# Recognizing the helical surface of Csm2

A surface that mixes aromatic rings with charged side chains sets a binder two tasks at once. It must cover the rings with nonpolar groups of matching shape, and it must either pair the neighbouring charges or leave them in water. Such a site lies on the type III-A CRISPR-associated protein Csm2 from Thermotogaceae, approached here by a helical minibinder of 91 residues. Every structure and binding effect described is a computational prediction, not a measurement.

Target sequence: MINLQEIKGLQKLSDWDVSKMIGFSENVAKGIISKRITITQIRRFHSHITKIWSRYSMNRSSYLKDSGRFKREILDEIIFVKAFLAYQTGRQEELKDLQDVLSEAIDKIKDHQDFEFFKKFYDSIIAYFKYYEQMPSEHYENLQKGGRGR

Starting binder: NELEEYKEELELLKLFRDTAIKVLESDDFEDKYEQYGDALFDAGEFLDDAVSAIAAKAKEAKTEEERKKAIKELIKEFEKAIKKLEKKIAQ

In silico complex, binder last:
């Protein structure tokens, strides 16, 4: 079960304990698999996040020196991805838990440190998703039944 | 409930329409188009399959004028969807 309060209680995303973030991301990925969410449904918003990260990475030193540019070119766009996720979820209701998680995490992005943390969190979710996607059907049953290690 | 879902969708459609208008009217159109264009067309494609043709034209566009034309067409599709949804809510 996804405990959204763990994110909601943060002042800044980068305040989140890394070990807890990794465990949380695994539970999110298990939810993606149990709801039978497809790679096609993830592909578009994944592409948008990846594009924002690429621009950030290519210009990191400039963004560190100019918080106004960081806000206009990175923060405003990741907030727009939040709106896109909400709209997509209205058509694909199985995405609701994922949309809630990513939306809460985006709300906790205040600066470049938080955005870099968000990317680690997001990458962790995707890594676990790809890991569980390749597992046999037997494992899917365990995820749906709330198997060991929650 | 269904009415609250319609109201939430309406607010998102208005945001997409307004963002597309802001992109179209910006002094730095090409920068704003590069920043928001893909997401705006993707949102439109969830709205109606007809937007896929608009998005395809935008991908093939070679001039600022062609890209602006695609954004204008997208805005019209958002406006049609907004009007349709407002009628549903008013019932």
């Amino acid at each position: 079960m996804i405990n959204l309060q763990e994110i909601k209680g943060l002042q800044k995303l980068s305040d989140w304990d890394v070990s807890k973030m990794i465990g949380f991301s695994e539970n999110v990925a298990k939810g993606i698999i149990s709801k039978r969410i497809t790679i096609t449904q993830i592909r578009r918003f994944h592409s948008h996040i990846t594009k924002i990260w690429s621009r950030y990475s290519m210009n990191r030193s400039s963004y560190l020196k100019d918080s106004g540019r960081f806000k206009r070119e990175i923060l405003d766009e990741i907030i727009f991805v939040k709106a896109f996720l909400a709209y997509q979820t209205g058509r694909q209701e199985e995405l609701k838990d994922l949309q809630d998680v990513l939306s809460e995490a985006i709300d906790k992005i205040k600066d470049h440190q938080d955005f870099e943390f968000f990317k680690k969190f997001y990458d962790s979710i995707i890594a676990y998703f790809k890991y569980y996607e390749q597992m046999p059907s037997e494992h899917y049953e365990n995820l749906q039944k709330g198997g060991r290690g929650r | 409930n269904e009415l609250e879902e319609y109201k939430e969708e309406l607010e998102l459609l208005k945001l997409f329409r307004d963002t597309a208008i802001k992109v179209l009217e910006s002094d730095d159109f090409e920068d704003k188009y590069e920043q928001y264009g893909d997401a705006l067309f993707d949102a439109g494609e969830f709205l109606d399959d007809a937007v896929s043709a608009i998005a395809a034209k935008a991908k093939e566009a070679k001039t600022e004028e062609e890209r602006k034309k695609a954004i204008k067409e997208l805005i019209k599709e958002f406006e049609k969807a907004i009007k349709k949804l407002e009628k549903k809510i008013a019932q």

The target's aromatic patch consists of Phe80, Phe84 and Tyr87. Around it lie His48, the basic Arg44, Lys51, Arg55 and Arg91, and the acidic Glu73 and Glu77. The binder meets this surface with helices 1 and 2. Each mutant is made from, and compared with, the working design, meaning the best-ranked sequence up to that point.

## The basic rim and the aromatic patch

The mutant combining E9R and D38Y ranks far worse than the starting design. Originally, Glu9 on binder helix 1 lies against target Tyr87 and forms a salt bridge with Arg91, while Asp38 on helix 2 pairs with target Lys51. The mutant has no reliably predicted binding mode. Removing acids that face basic residues is a plausible cause, but the two effects cannot be separated here.

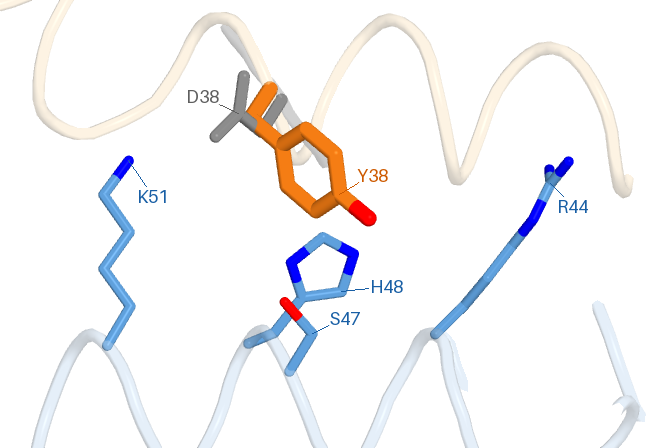
D38Y laid onto the earlier design's pose, with the old side chain in gray, the new one in orange, and target Arg44, Ser47, His48 and Lys51 in blue. Only one of the repeated predictions is pictured each time, with dashes for its possible hydrogen bonds; a bond that most other predictions lack is treated as absent in the text.

A39V, on helix 2, ranks better and is carried forward. Binder Ala39 touches target His48 and Phe80; valine keeps these contacts and also reaches Phe84. Elsewhere, binder Leu15 settles against target Phe80. The added methyl groups probably fill spare room between the rings, burying more nonpolar surface.

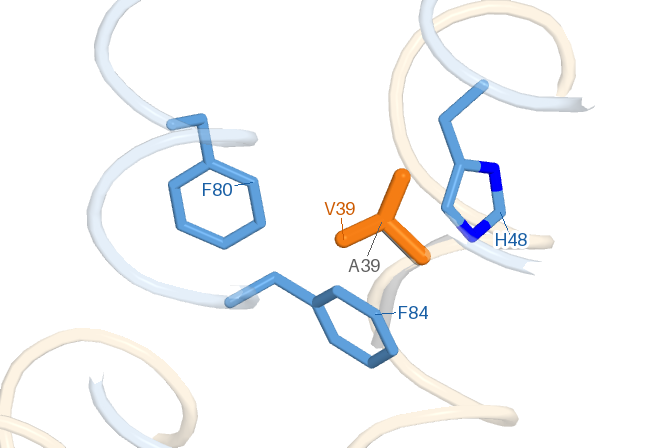
A39V beside target His48, Phe80 and Phe84.

At the adjacent position, L40M ranks worse. Both leucine and methionine rest on target Phe80, so the contacts do not explain the difference. The more flexible methionine may cost more entropy to hold in place.

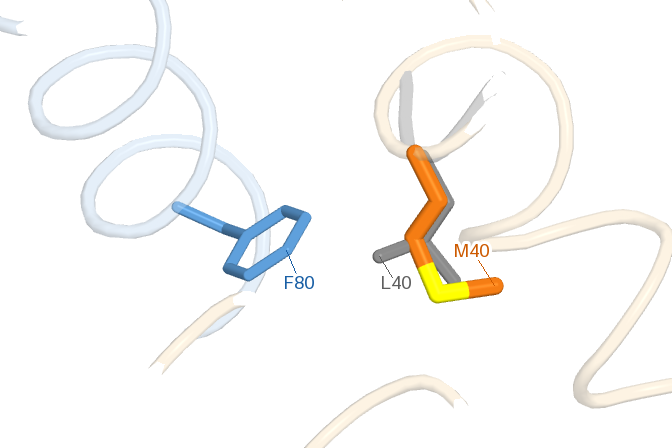
L40M beside target Phe80.

With F46D, further along helix 2, the design ranks far worse. Binder Phe46 spreads across target Phe84, Tyr87, Gln88 and Arg91. Aspartate gives up that packing, instead forming a salt bridge with target Arg44 and a backbone hydrogen bond to Arg91, while binder Glu34 gains a bridge to target Arg55. The new polar interactions apparently cannot repay the loss of the ring.

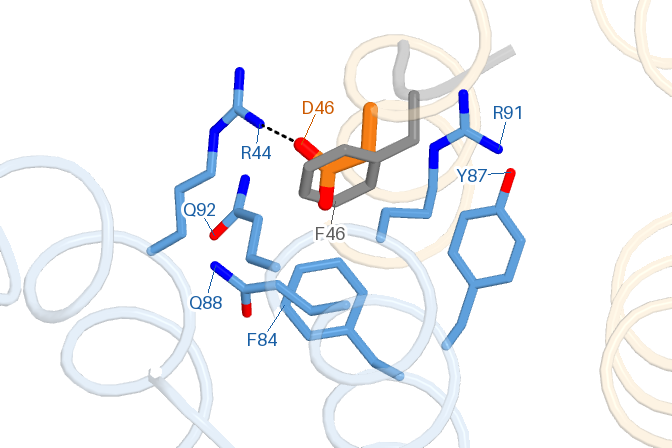
F46D among target Arg44, Phe84, Tyr87, Gln88, Arg91 and Gln92.

The helix 2 substitution D42P also ranks far worse. Binder Asp42 links rim and patch: it packs against target Arg44 and Phe84, pairs with the arginine's charge and hydrogen-bonds to His48. The mutant cannot be placed on the target with confidence. Proline removes both the carboxylate and a backbone hydrogen-bond donor used by the helix, and either loss could be responsible.

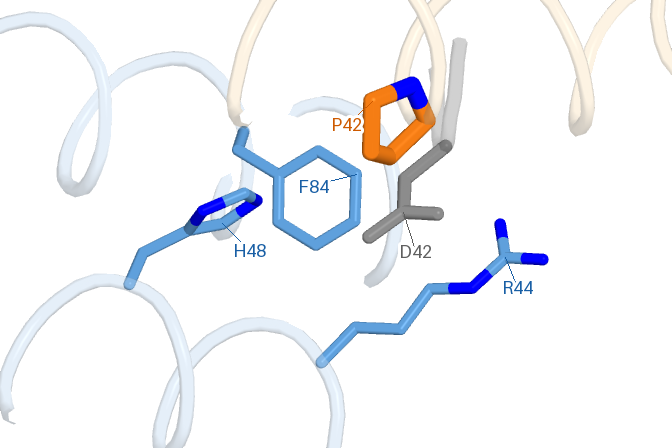
D42P near target Arg44, His48 and Phe84.

Taken alone, D38Y ranks far worse than the working design. The tyrosine lies against target His48 and Lys51, but the aspartate's salt bridge to that lysine disappears. Charge pairing seems to matter more here than added contact area. This substitution may therefore account for the earlier double mutant's result, leaving the effect of E9R unknown.

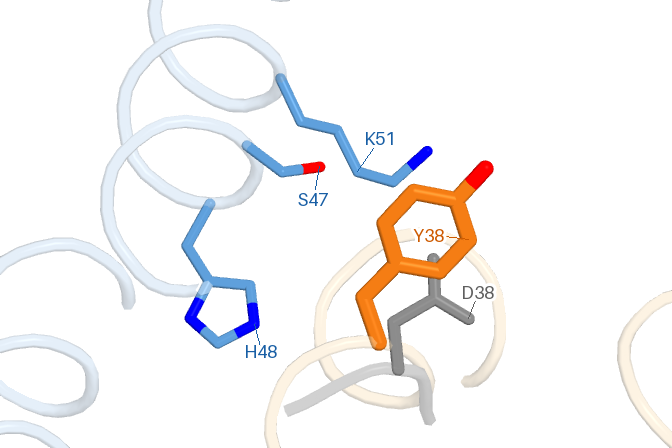
D38Y with target Ser47, His48 and Lys51.

On helix 1, L12P gives a mutant that ranks far worse. Binder Leu12 covers target Ala83, Ala86 and Tyr87, where the small alanines leave room for a large aliphatic group. No dependable complex is predicted with proline, which probably both shrinks this cover and distorts the helix.

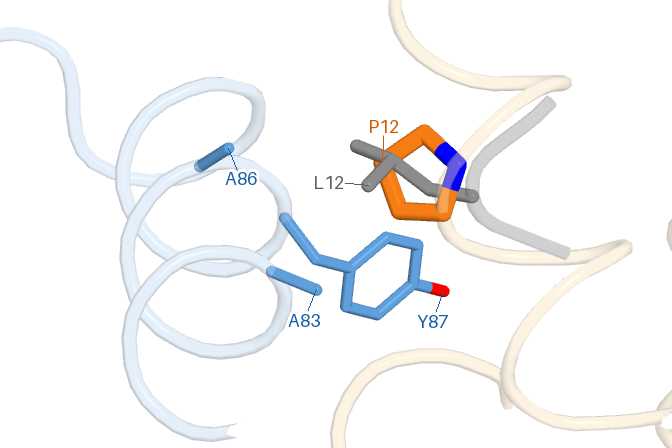
L12P opposite target Ala83, Ala86 and Tyr87.

## The edges around target Glu77 and Arg44

Together, the helix 2 substitutions Q35R and A43V rank better, and both enter the working design. Binder Gln35 rests against target Glu77, whereas arginine forms salt bridges with Glu73 and Glu77, despite lying against the like-charged Arg55. Binder Val43 extends the alanine's contact with target Phe84 to include Tyr87. In addition, binder Tyr36 meets target Glu77, and binder Leu15 draws back from target Phe80. Both charge pairing and fuller packing are plausible benefits, and this mutant does not apportion the credit.

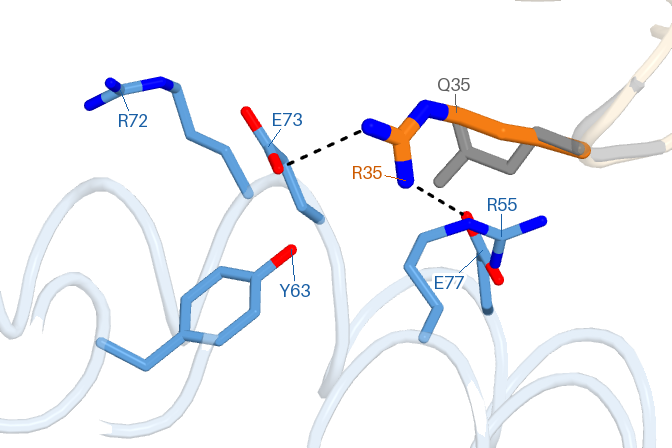
Q35R among target Arg55, Tyr63, Arg72, Glu73 and Glu77.

When T19F on helix 1 accompanies D42E on helix 2, the design ranks far worse. Binder Thr19 normally touches target Phe80, and binder Asp42 engages target Arg44, His48 and Phe84. The mutant's placement is uncertain, so its contacts cannot be read. Since charge is conserved, the cause may be geometric: the phenylalanine could crowd the patch, or the longer glutamate could overshoot its partners.

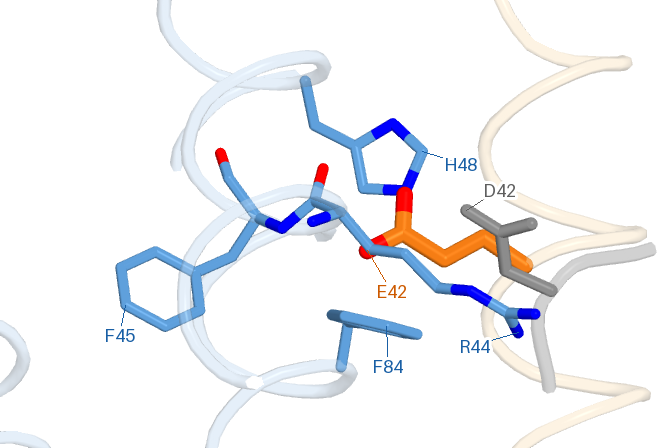
D42E laid onto the earlier design's pose, with target Arg44, Phe45, His48 and Phe84.

E45D leaves the ranking essentially unchanged and is not kept. Either acid at this helix 2 position forms a salt bridge with target Arg44, and aspartate also packs against it. The flexible arginine can presumably accommodate both lengths.

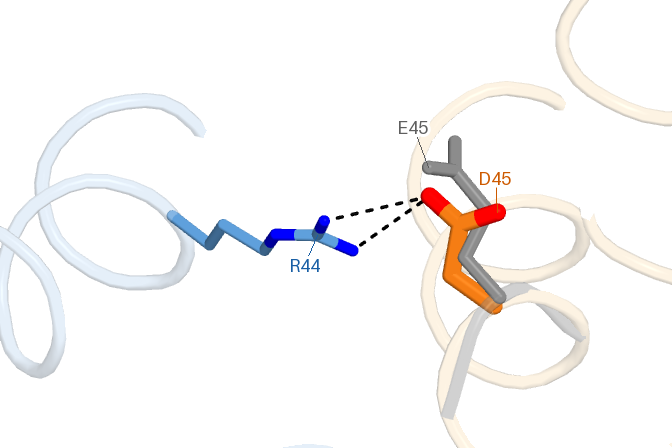
E45D beside target Arg44.

A mutant carrying L12I and R35Y ranks far worse. It alters both the binder leucine that covers target Ala83, Ala86 and Tyr87 and the binder arginine that pairs with target Glu73 and Glu77, and no trustworthy arrangement of the complex emerges. Isoleucine branches closer to the backbone than leucine, and tyrosine lacks the positive charge; either difference could contribute.

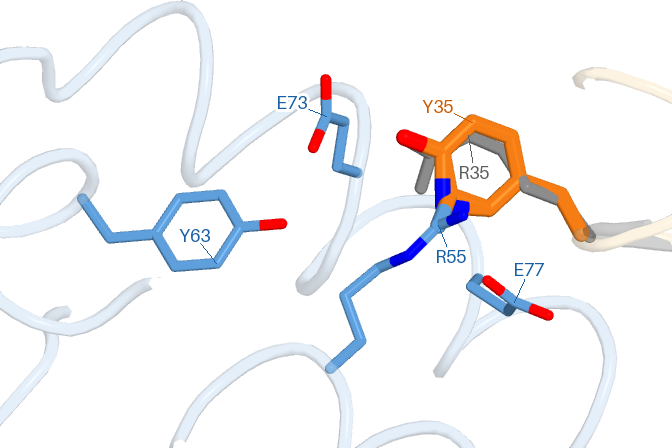
R35Y near target Arg55, Tyr63, Glu73 and Glu77.

R35P by itself ranks worse. Proline still touches target Glu77, but the salt bridges and the packing against target Arg55 and Glu73 are gone. This supports a useful role for the arginine, although proline's effect on the helix may also count.

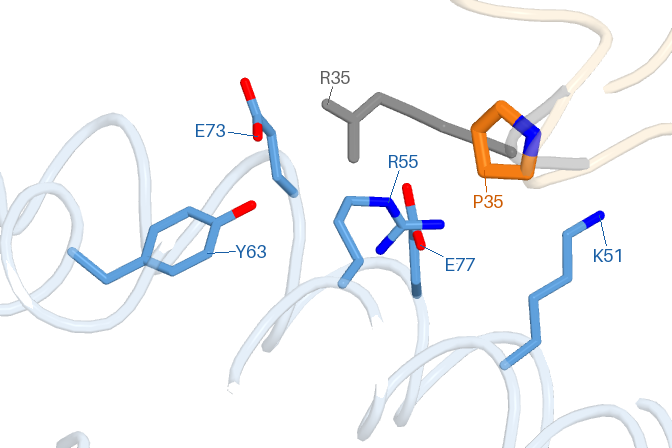
R35P with target Lys51, Arg55, Tyr63, Glu73 and Glu77.

## Around target Tyr87 and behind the contact helices

Pairing L13F on helix 1 with F46T on helix 2 yields a mutant that ranks worse. Binder residue 13 touches target Tyr87 as either leucine or phenylalanine. Binder Thr46 contacts and hydrogen-bonds to that tyrosine but no longer reaches target Phe84, Gln88 or Arg91, and binder Glu9 loses its packing on Tyr87. Loss of the Phe46 ring is a likely cause, consistent with F46D, though L13F is not tested alone.

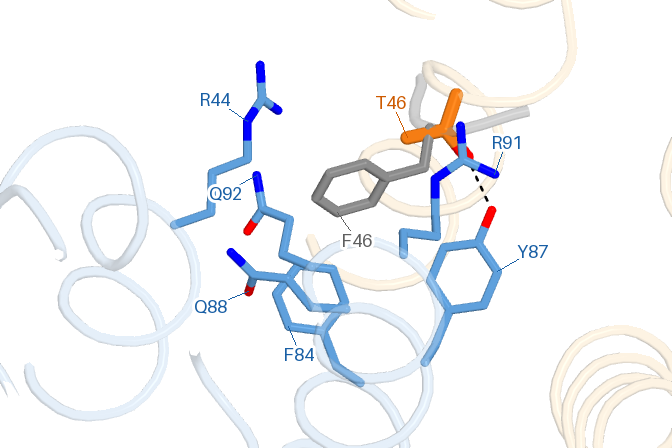
F46T among target Arg44, Phe84, Tyr87, Gln88, Arg91 and Gln92.

V51A, on binder helix 3, ranks better and joins the working design. Neither valine nor alanine makes a lasting contact with the target, although binder Phe46 now also lies against target Arg44. A small adjustment among the binder's helices is conceivable, but the contacts offer no direct explanation.

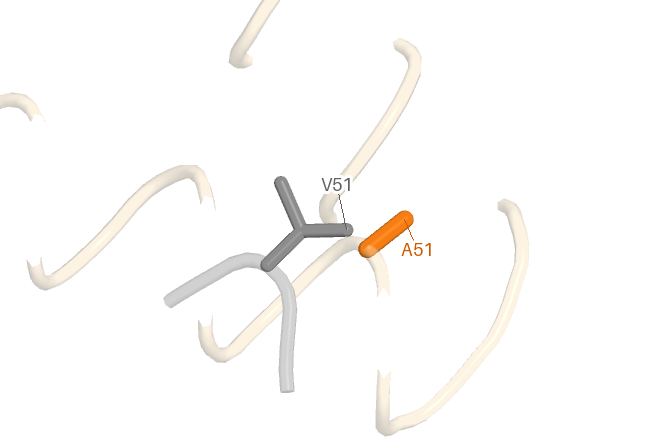
V51A in the binder, with no target residue close enough to be drawn.

The helix 1 mutant L15F ranks about the same, so leucine stays. Binder Leu15 only grazes target Phe80 and Ala83, while phenylalanine packs against both. This position seems peripheral enough that extra contact brings no net benefit.

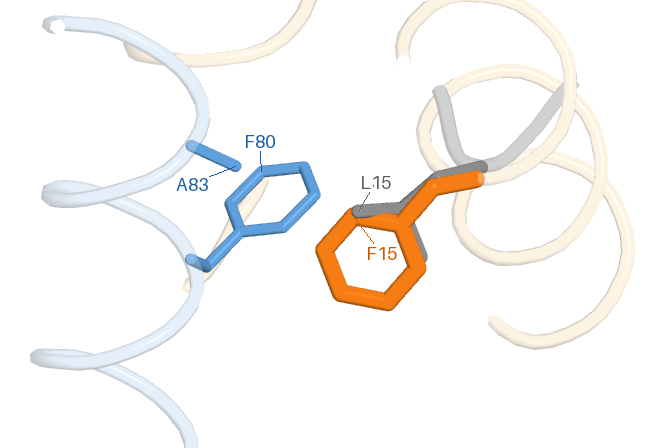
L15F beside target Phe80 and Ala83.

On helix 2, V43I ranks roughly level with the working design, and valine is retained. Isoleucine adds target Phe80 to the valine's contacts with Phe84 and Tyr87, but binder Phe16 loses touch with target Phe84. The gain and loss may cancel, as neighbouring side chains compete for the same rings.

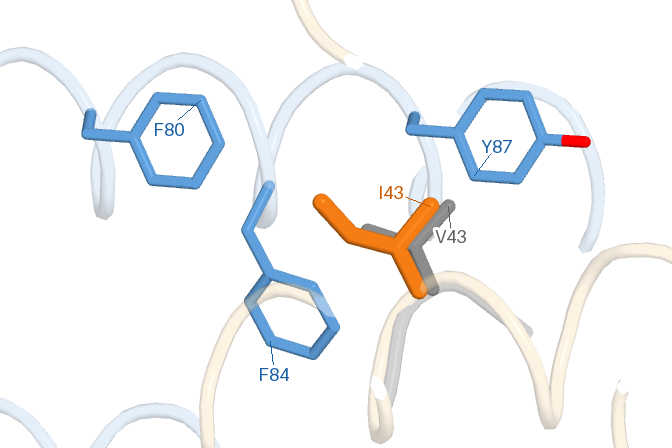
V43I opposite target Phe80, Phe84 and Tyr87.

With E9Y on helix 1, the design ranks far worse. The new tyrosine still packs against target Tyr87 and hydrogen-bonds to both it and Arg91, but the glutamate's salt bridge to Arg91 is lost. As at binder position 38, a neutral ring appears to be a poor replacement for an acid facing a positive charge.

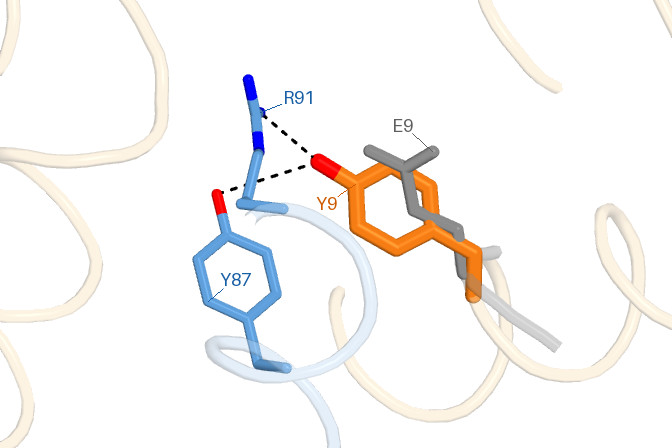
E9Y beside target Tyr87 and Arg91.

## The interface as a whole

The best design overall carries Q35R, A39V, A43V and V51A. It ranks far better than the starting binder, and its interface is predicted with confidence.

Final binder: NELEEYKEELELLKLFRDTAIKVLESDDFEDKYERYGDVLFDVGEFLDDAASAIAAKAKEAKTEEERKKAIKELIKEFEKAIKKLEKKIAQ

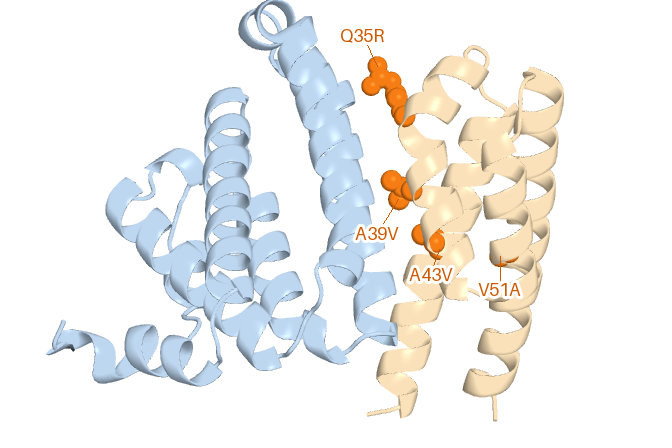
The final complex, with the target in pale blue, the binder in pale orange and the side chains that differ from the start as orange spheres.

The predictions favor a binder that covers target Phe80, Phe84 and Tyr87 with nonpolar side chains. Helix 1 supplies Leu12, Leu13 and Phe16, and helix 2 supplies Tyr36, Leu40, compact branched residues at 39 and 43, and an aromatic ring at 46. Further bulk at binder positions 15 and 43 brings no predicted gain, while alanine is preferred to valine at 51, away from the contact surface.

Around this core, the predictions favor complementary charges: binder acids at 9, 38 and 42 facing target Arg91, Lys51 and Arg44 respectively, an acid of either length at 45, and arginine at 35 facing target Glu73 and Glu77. They disfavor proline in the contact helices, methionine at 40, small polar residues at 46, and the exchange of a rim salt bridge for a neutral aromatic contact.